# Nanobody design against the chaperone NapD

The target is NapD from Rhodobacterales, a chaperone for periplasmic nitrate reductase.

Target sequence, possibly a single domain: MNNELHISSLLVRSNPARMAAVLDTIKSMPNAEISQTDPSGKIIVLFEADSDRAIGDALAKIQLLDGVASAALVFHQTCDAQELALQEGTPQ

Starting nanobody (VHH): QVQLQESGGGLVQPGGSLRLSCAASGFTVNDYSMGWVRQAPGEGREWVSAILGGSSKTYYADSVKGRFTIARDNVKNTLYLLMDSLKSDDTAVYYCARRSIILTRGSGRYGYWGQGTQVTVSS

This is the structural model for those sequences.
């Protein structure tokens, strides 16, 4: 059943001098959210995707960015796509 | 920064049709999973439909399947809900929503919401 959602956390270690450009590229990726950064060049990125392959493709793209020393998956959660029916948060 | 603005609601007879629009700003609609949620007076919120970010996969609540269609227009950066064969039970405020992992503490549920548009199905 290909009815899964994947939520993943990636740890990216970037050159601090290039971190702003790395962040701009990551922010342009589908379903990407920046959870944390620090001046050392550490970036925590959260992804939502419909497959392990999509997460792997995003990781590979980030690993090849100029200014990225490493990128690794540090957390992965799989849930049923019917989780889209669940509501958390408040209307504006 | 992120804003969602619904429009297209109104009064319609049973069996009629409406198209709801949700104009988005501060993000690209194709990049995030989005959906429609409705709330009738005095009732809890009821999820209606969703479309996955970066994908054409769509999902519908059983109560609307076959009658409603979710779609997006990436040129206009707008999400739509096409509603056909409307029934009195469809009367509600309809909200457009976007998923956010951060705002939902890692759950990936809806974290950004519009103000809603009223749909009233009445003879």

The site on NapD combines hydrophobic strand residues (I7, L46, F75), acidic side chains (E33, E48, D50), a loop at P30 and N31, and a helix bearing E83 and L84. Both chains are numbered sequentially, without an antibody numbering scheme.

All structures and binding outcomes here are computed predictions, not measurements. Each mutant is made from and compared with the reference, the best design so far. The first reference is the starting nanobody, which has no reliable placement on NapD.

## Y to L at position 32, G to M at 53, Y to F at 59

These CDR1 and CDR2 changes are predicted to diminish binding and are dropped. All three make the loops more hydrophobic, but neither design docks convincingly, so contacts cannot explain the loss.

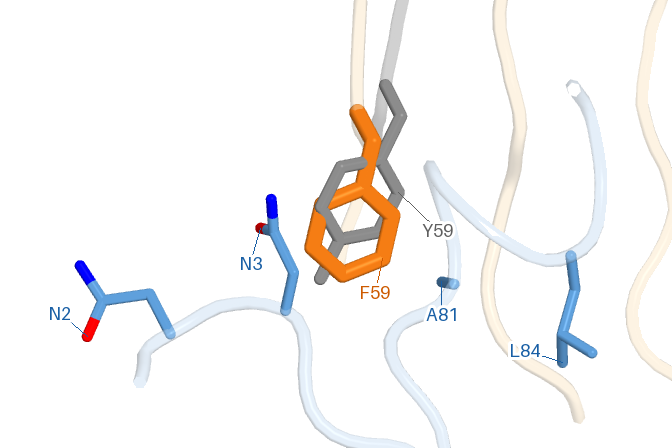
Y to F at position 59, with the old side chain gray, the new one orange, and target N2, N3, A81 and L84 blue. In every panel, a dashed line is a polar contact in that particular model; a bond that most other predictions lack is treated as absent in the text.

## S to F at position 100, S to L at 107, R to Y at 109

This more hydrophobic CDR3 leaves predicted binding about the same, and the reference stays. Enlarging two serines and removing a positive charge does not settle the binder on the target.

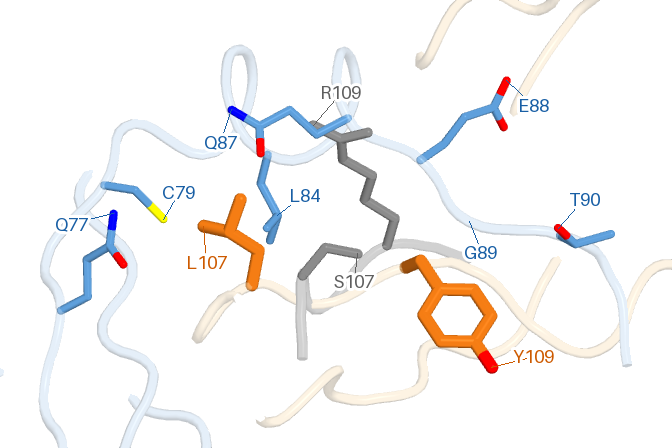
R to Y at position 109 and S to L at 107, with target Q77, L84, Q87 and E88.

## L to V at position 52, R to Y at 99

Predicted binding diminishes with this pair, which is discarded. CDR2 gets a shorter side chain and CDR3 trades a charge for a ring, with no dependable pose to show which matters.

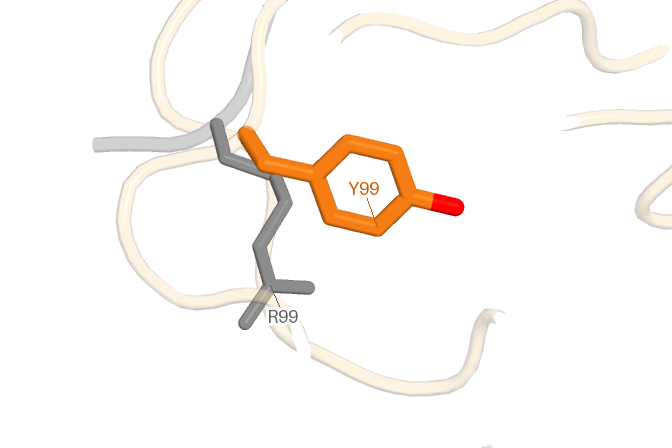
R to Y at position 99, with the old binder overlaid on the new pose and no target residue near enough to draw.

## L to Y at position 52, S to Y at 107

Tyrosines in CDR2 and CDR3 are predicted to diminish binding and are not kept. Their rings can pack and their hydroxyls can hydrogen-bond, but no clear interface emerges.

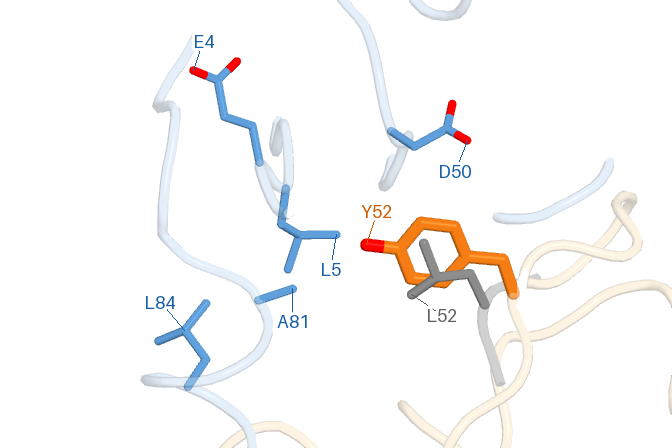
L to Y at position 52, with target L5, D50 and L84.

## K to D at position 57, G to K at 111

Reversing a CDR2 charge and adding lysine to CDR3 is expected to diminish binding, so the reference stands. An extra carboxylate may suit this acidic target poorly, though the placement is too uncertain to tell.

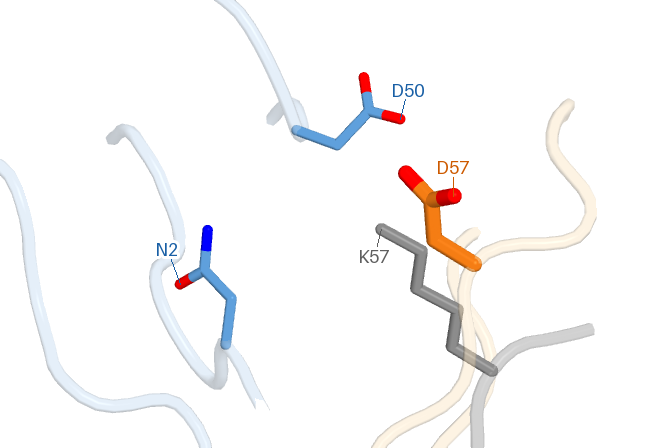
K to D at position 57, with target N2 and D50.

## I to V at position 101, T to V at 104, G to R at 111

This CDR3 mutant has diminished predicted binding and is set aside. It trims a hydrophobic side chain, removes a hydroxyl and replaces a flexible glycine, with the interface still unresolved.

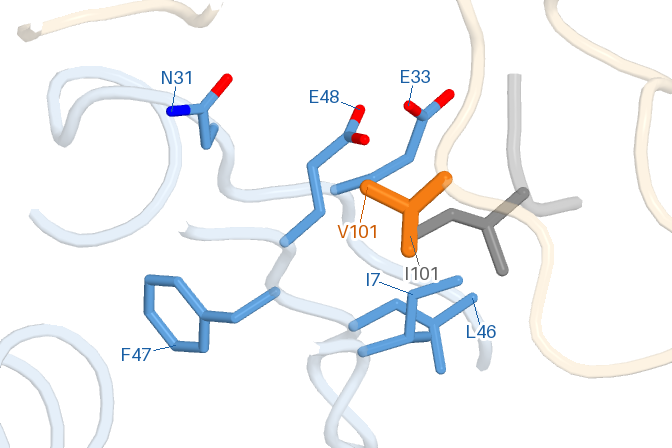
I to V at position 101, with target I7, L46, F47 and E48.

## S to P at position 33, Y to W at 59

Proline in CDR1 with tryptophan in CDR2 is predicted to diminish binding, and neither is retained. Proline restricts the backbone and tryptophan needs more room, but without a credible pose either explanation is speculative.

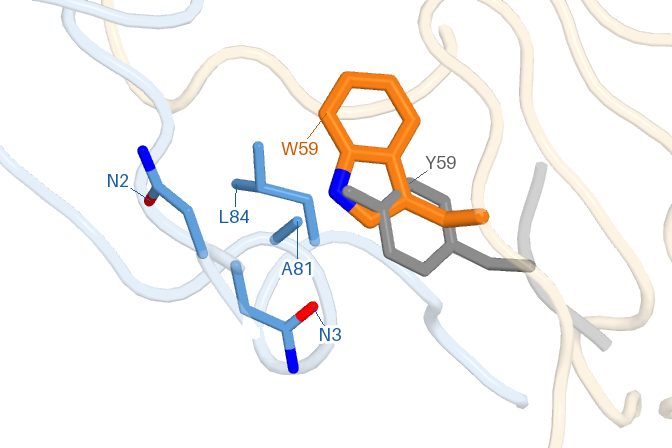
Y to W at position 59, with target N2, A81 and L84.

## G to E at position 53, I to L at 102

These changes diminish computed binding and are dropped. CDR2 gains negative charge and loses flexibility, while CDR3 alters only side-chain branching. No trustworthy contacts separate their effects.

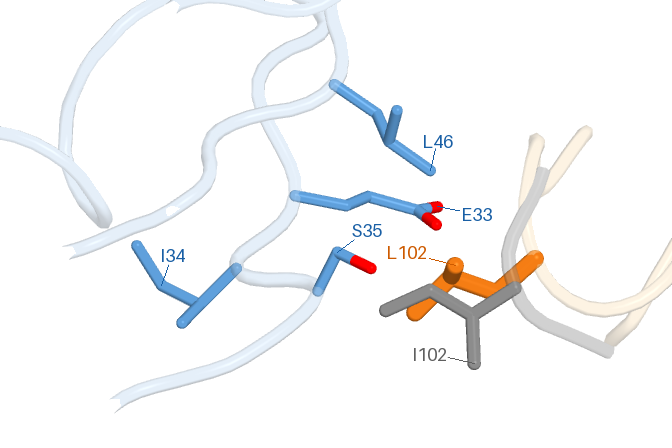
I to L at position 102, with target E33, S35 and L46.

## R to L at position 99, T to V at 104

Making two polar CDR3 residues hydrophobic is predicted to diminish binding, so both revert. Losing arginine could weaken attraction to an acidic target, although the docking remains ambiguous.

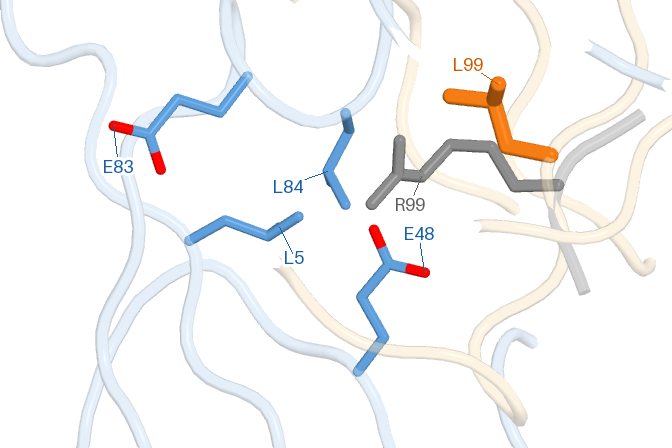
R to L at position 99, with target E48, E83 and L84.

## G to S at position 53, R to N at 109

Modelled binding diminishes with these small polar replacements in CDR2 and CDR3, and the reference holds. They cost backbone freedom and a positive charge, but no settled pose ties either to the result.

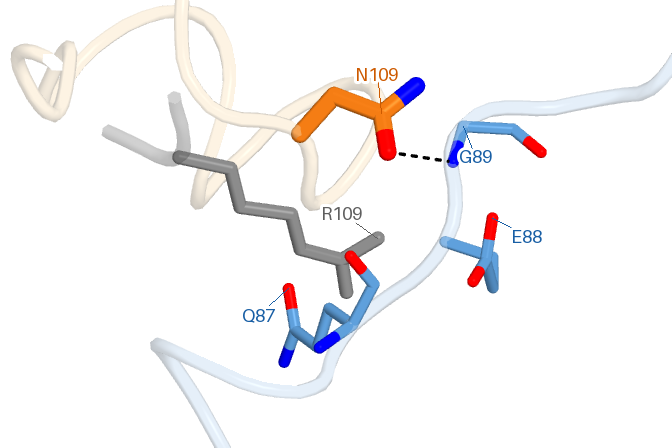
R to N at position 109, with the old binder overlaid on the new pose beside target Q87, E88 and G89.

## D to S at position 31, Y to T at 110

This pair leaves predicted binding essentially unchanged and is not adopted. CDR1 sheds a negative charge and CDR3 an aromatic ring, and the binder's placement stays uncertain.

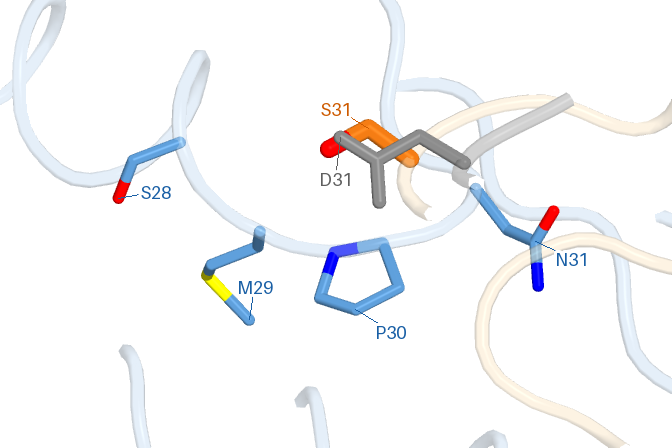
D to S at position 31, with target S28, M29, P30 and N31.

## L to D at position 52, Y to T at 110

The same threonine, now with aspartate in CDR2, is predicted to diminish binding, and both are discarded. Replacing leucine with an acid is a plausible cause, but it is not tested alone and reliable contacts are lacking.

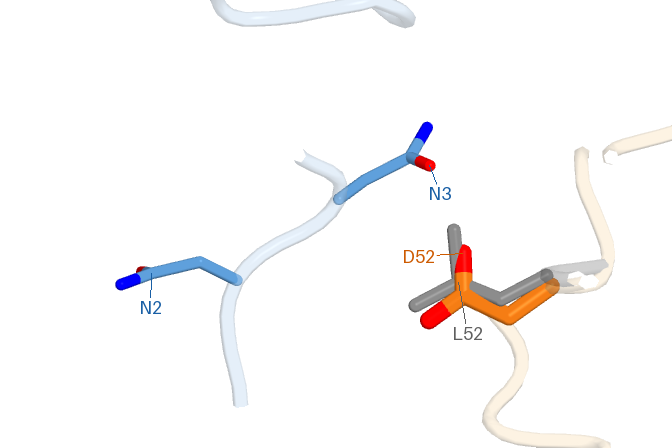
L to D at position 52, with the old binder overlaid on the new pose beside target N2 and N3.

## Y to F at position 32, S to A at 55

Removing a hydroxyl each from CDR1 and CDR2 keeps predicted binding roughly level, and the reference remains. With neither design firmly docked, this says little about those groups' value in an interface.

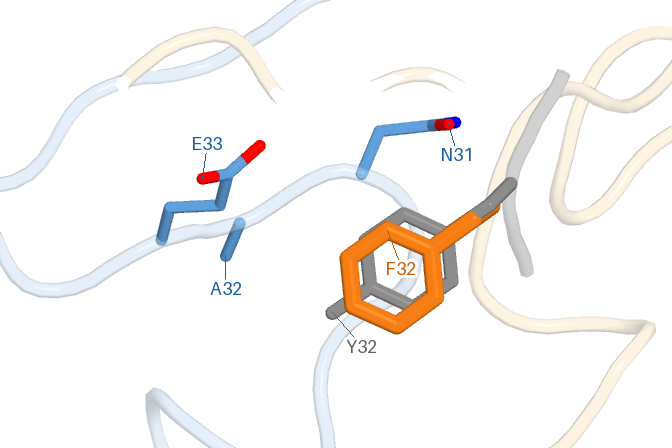
Y to F at position 32, with target N31, A32 and E33.

## G to H at position 53, Y to R at 110

Histidine in CDR2 and arginine in CDR3 are expected to diminish binding and are dropped. Added positive charge is evidently no guarantee against this acidic target, and there is no firm pose to explain the loss.

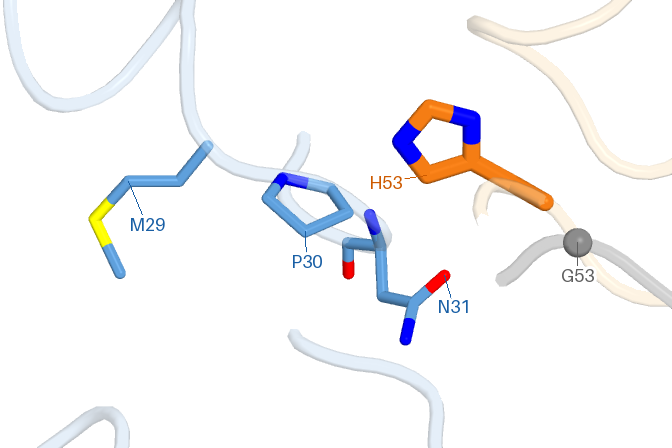
G to H at position 53, with target M29, P30 and N31.

## D to N at position 31, K to S at 57, S to T at 100

These changes, one per CDR, are predicted to boost binding, and the mutant becomes the reference. The binder now takes a defined pose. Its N31 rests against target P30 and forms a backbone-to-backbone hydrogen bond with target N31. Binder S57 hydrogen-bonds to target D50, while binder T100 only grazes target E33.

A neutral amide may sit against the target loop more easily than aspartate, and serine offers a compact donor to a carboxylate. The gain belongs to the three changes together.

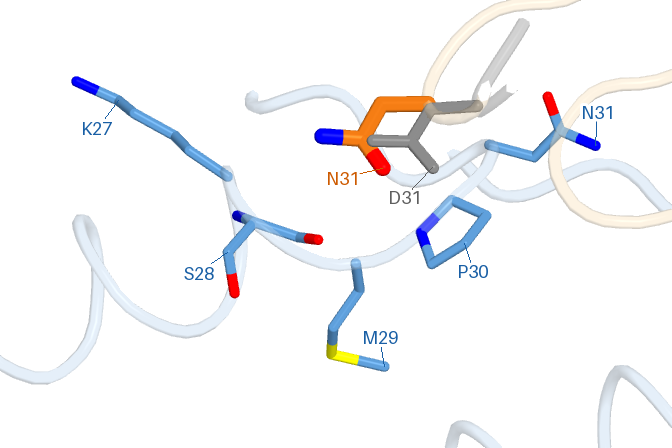
D to N at position 31, with target K27, M29, P30 and N31.

## S to H at position 33, G to H at 53

Histidines in CDR1 and CDR2 are predicted to diminish binding sharply and are rejected. In the reference, binder S33 hydrogen-bonds to target N31 and E48, and the backbone of binder G53 bonds to target N31. The mutant loses its defined pose altogether.

The rings probably crowd a closely fitting polar patch. Every mutant replacing G53 fares worse, which fits a need for glycine, although each carries other changes.

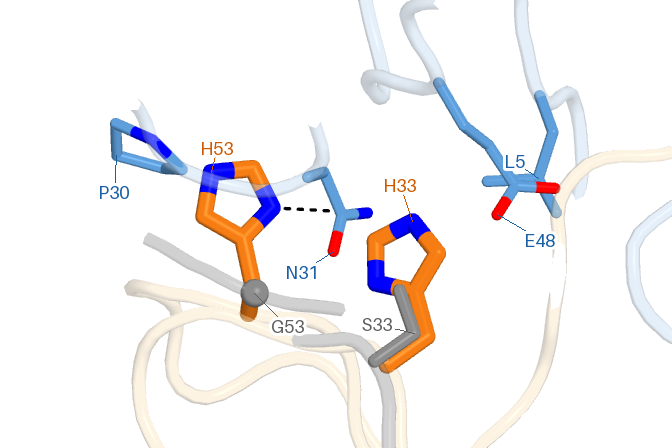
S to H at position 33 and G to H at 53, with target P30, N31 and E48.

## N to M at position 30, G to K at 108

These longer side chains in CDR1 and CDR3 diminish predicted binding and are not kept. Binder N30 brushes target P30, whereas M30 finds no lasting partner. Position 108 has none as either glycine or lysine.

Elsewhere, binder L52 gains packing against target L5, but the framework loses contacts: V37 with target Q87, R45 with the backbone of target G89, and Y95 with target P91. The cost may therefore be indirect, through a shift in how the binder sits.

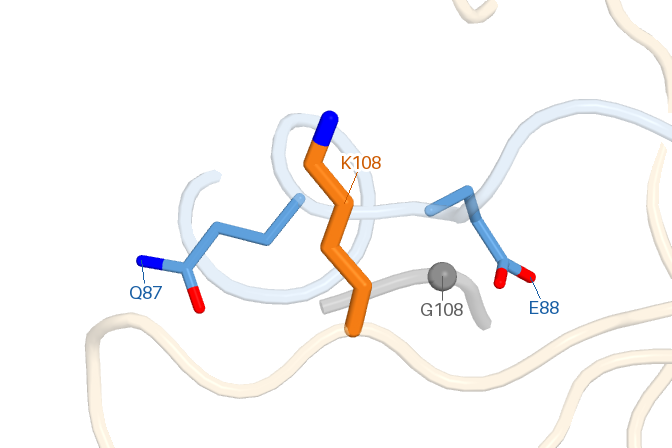
G to K at position 108, with target Q87 and E88.

## L to I at position 52, S to R at 107

This pair is predicted to boost binding and is carried into the new reference. In CDR2, L52 lies against target E48, A49 and D50; I52 keeps the latter two and exchanges E48 for L84. In CDR3, S107 only skims target L86, while R107 forms a salt bridge with target E83.

Hydrophobic packing and charge pairing at the target helix could both contribute. The gain comes despite lost hydrogen bonds from binder S33 to target N31 and binder R45 to target G89, and lost packing of binder Y95 against target P91.

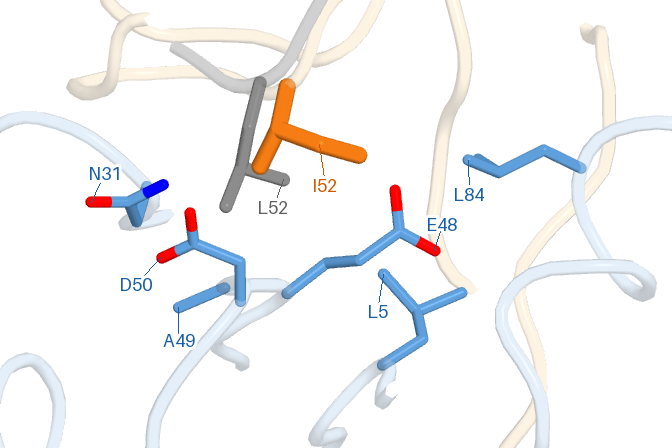
L to I at position 52, with target E48, A49, D50 and L84.

## R to T at position 105, G to L at 106

These neighbouring CDR3 changes boost predicted binding, and both are kept. Position 105 has no persistent target contact before or after. Binder G106 lightly touches target I7, F75 and Q77, whereas L106 packs against F75 and hydrogen-bonds through its backbone to Q77. Binder L103 also gains packing against target Q36.

Leucine plausibly covers an aromatic surface that glycine cannot, though T105 may contribute by reshaping the loop.

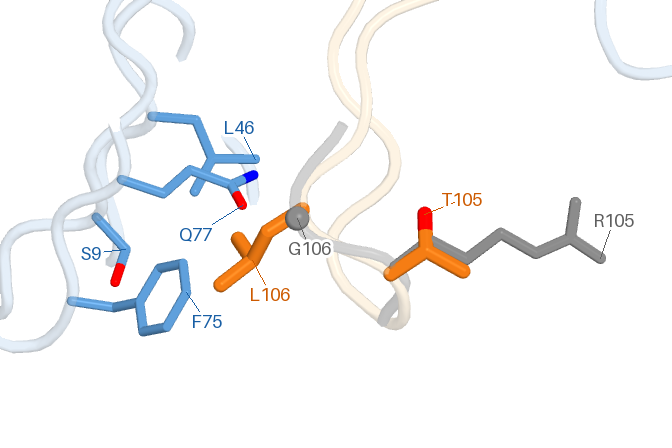
G to L at position 106 and R to T at 105, with target S9, L46, F75 and Q77.

## The final design and what NapD wants from a binder

This last mutant is the best overall, with far better predicted binding than the start and a moderately confident interface. It carries N31, I52, S57, T100, T105, L106 and R107.

Final sequence: QVQLQESGGGLVQPGGSLRLSCAASGFTVNNYSMGWVRQAPGEGREWVSAIIGGSSSTYYADSVKGRFTIARDNVKNTLYLLMDSLKSDDTAVYYCARRTIILTTLRGRYGYWGQGTQVTVSS

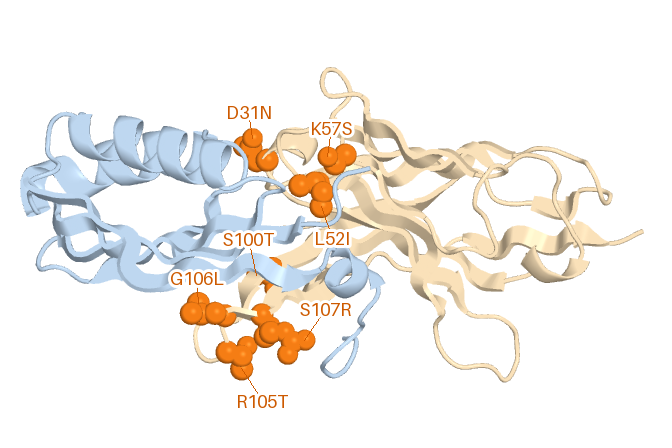
The final complex, with the target pale blue, the binder pale orange and side chains that differ from the start as orange spheres.

The predictions favor arginines and hydroxyls placed directly against NapD's acids. Binder R98 forms a salt bridge with target E33, R99 with E48, and R107 with E83 and E88. Binder T100 hydrogen-bonds to target E33, S33 to E48, and both S55 and S57 to D50. At the target's P30 and N31 loop, the favored arrangement is a neutral amide at binder position 31 and glycine at 53, both making backbone hydrogen bonds.

They also favor aliphatic CDR3 side chains on the target strands: binder I101 against target I7, L46 and F47, L103 against Q36 and L46, and L106 against F75. Target L84 is another hydrophobic anchor, met by aromatic and aliphatic binder residues W47, A50, I52 and Y59.

The predictions disfavor bulk at binder positions 33 and 53, loss of R99, and tyrosine, valine or aspartate at 52. Adding hydrophobicity or positive charge without a partner shows no consistent benefit. Because every mutant combines changes, each single-position preference remains an inference.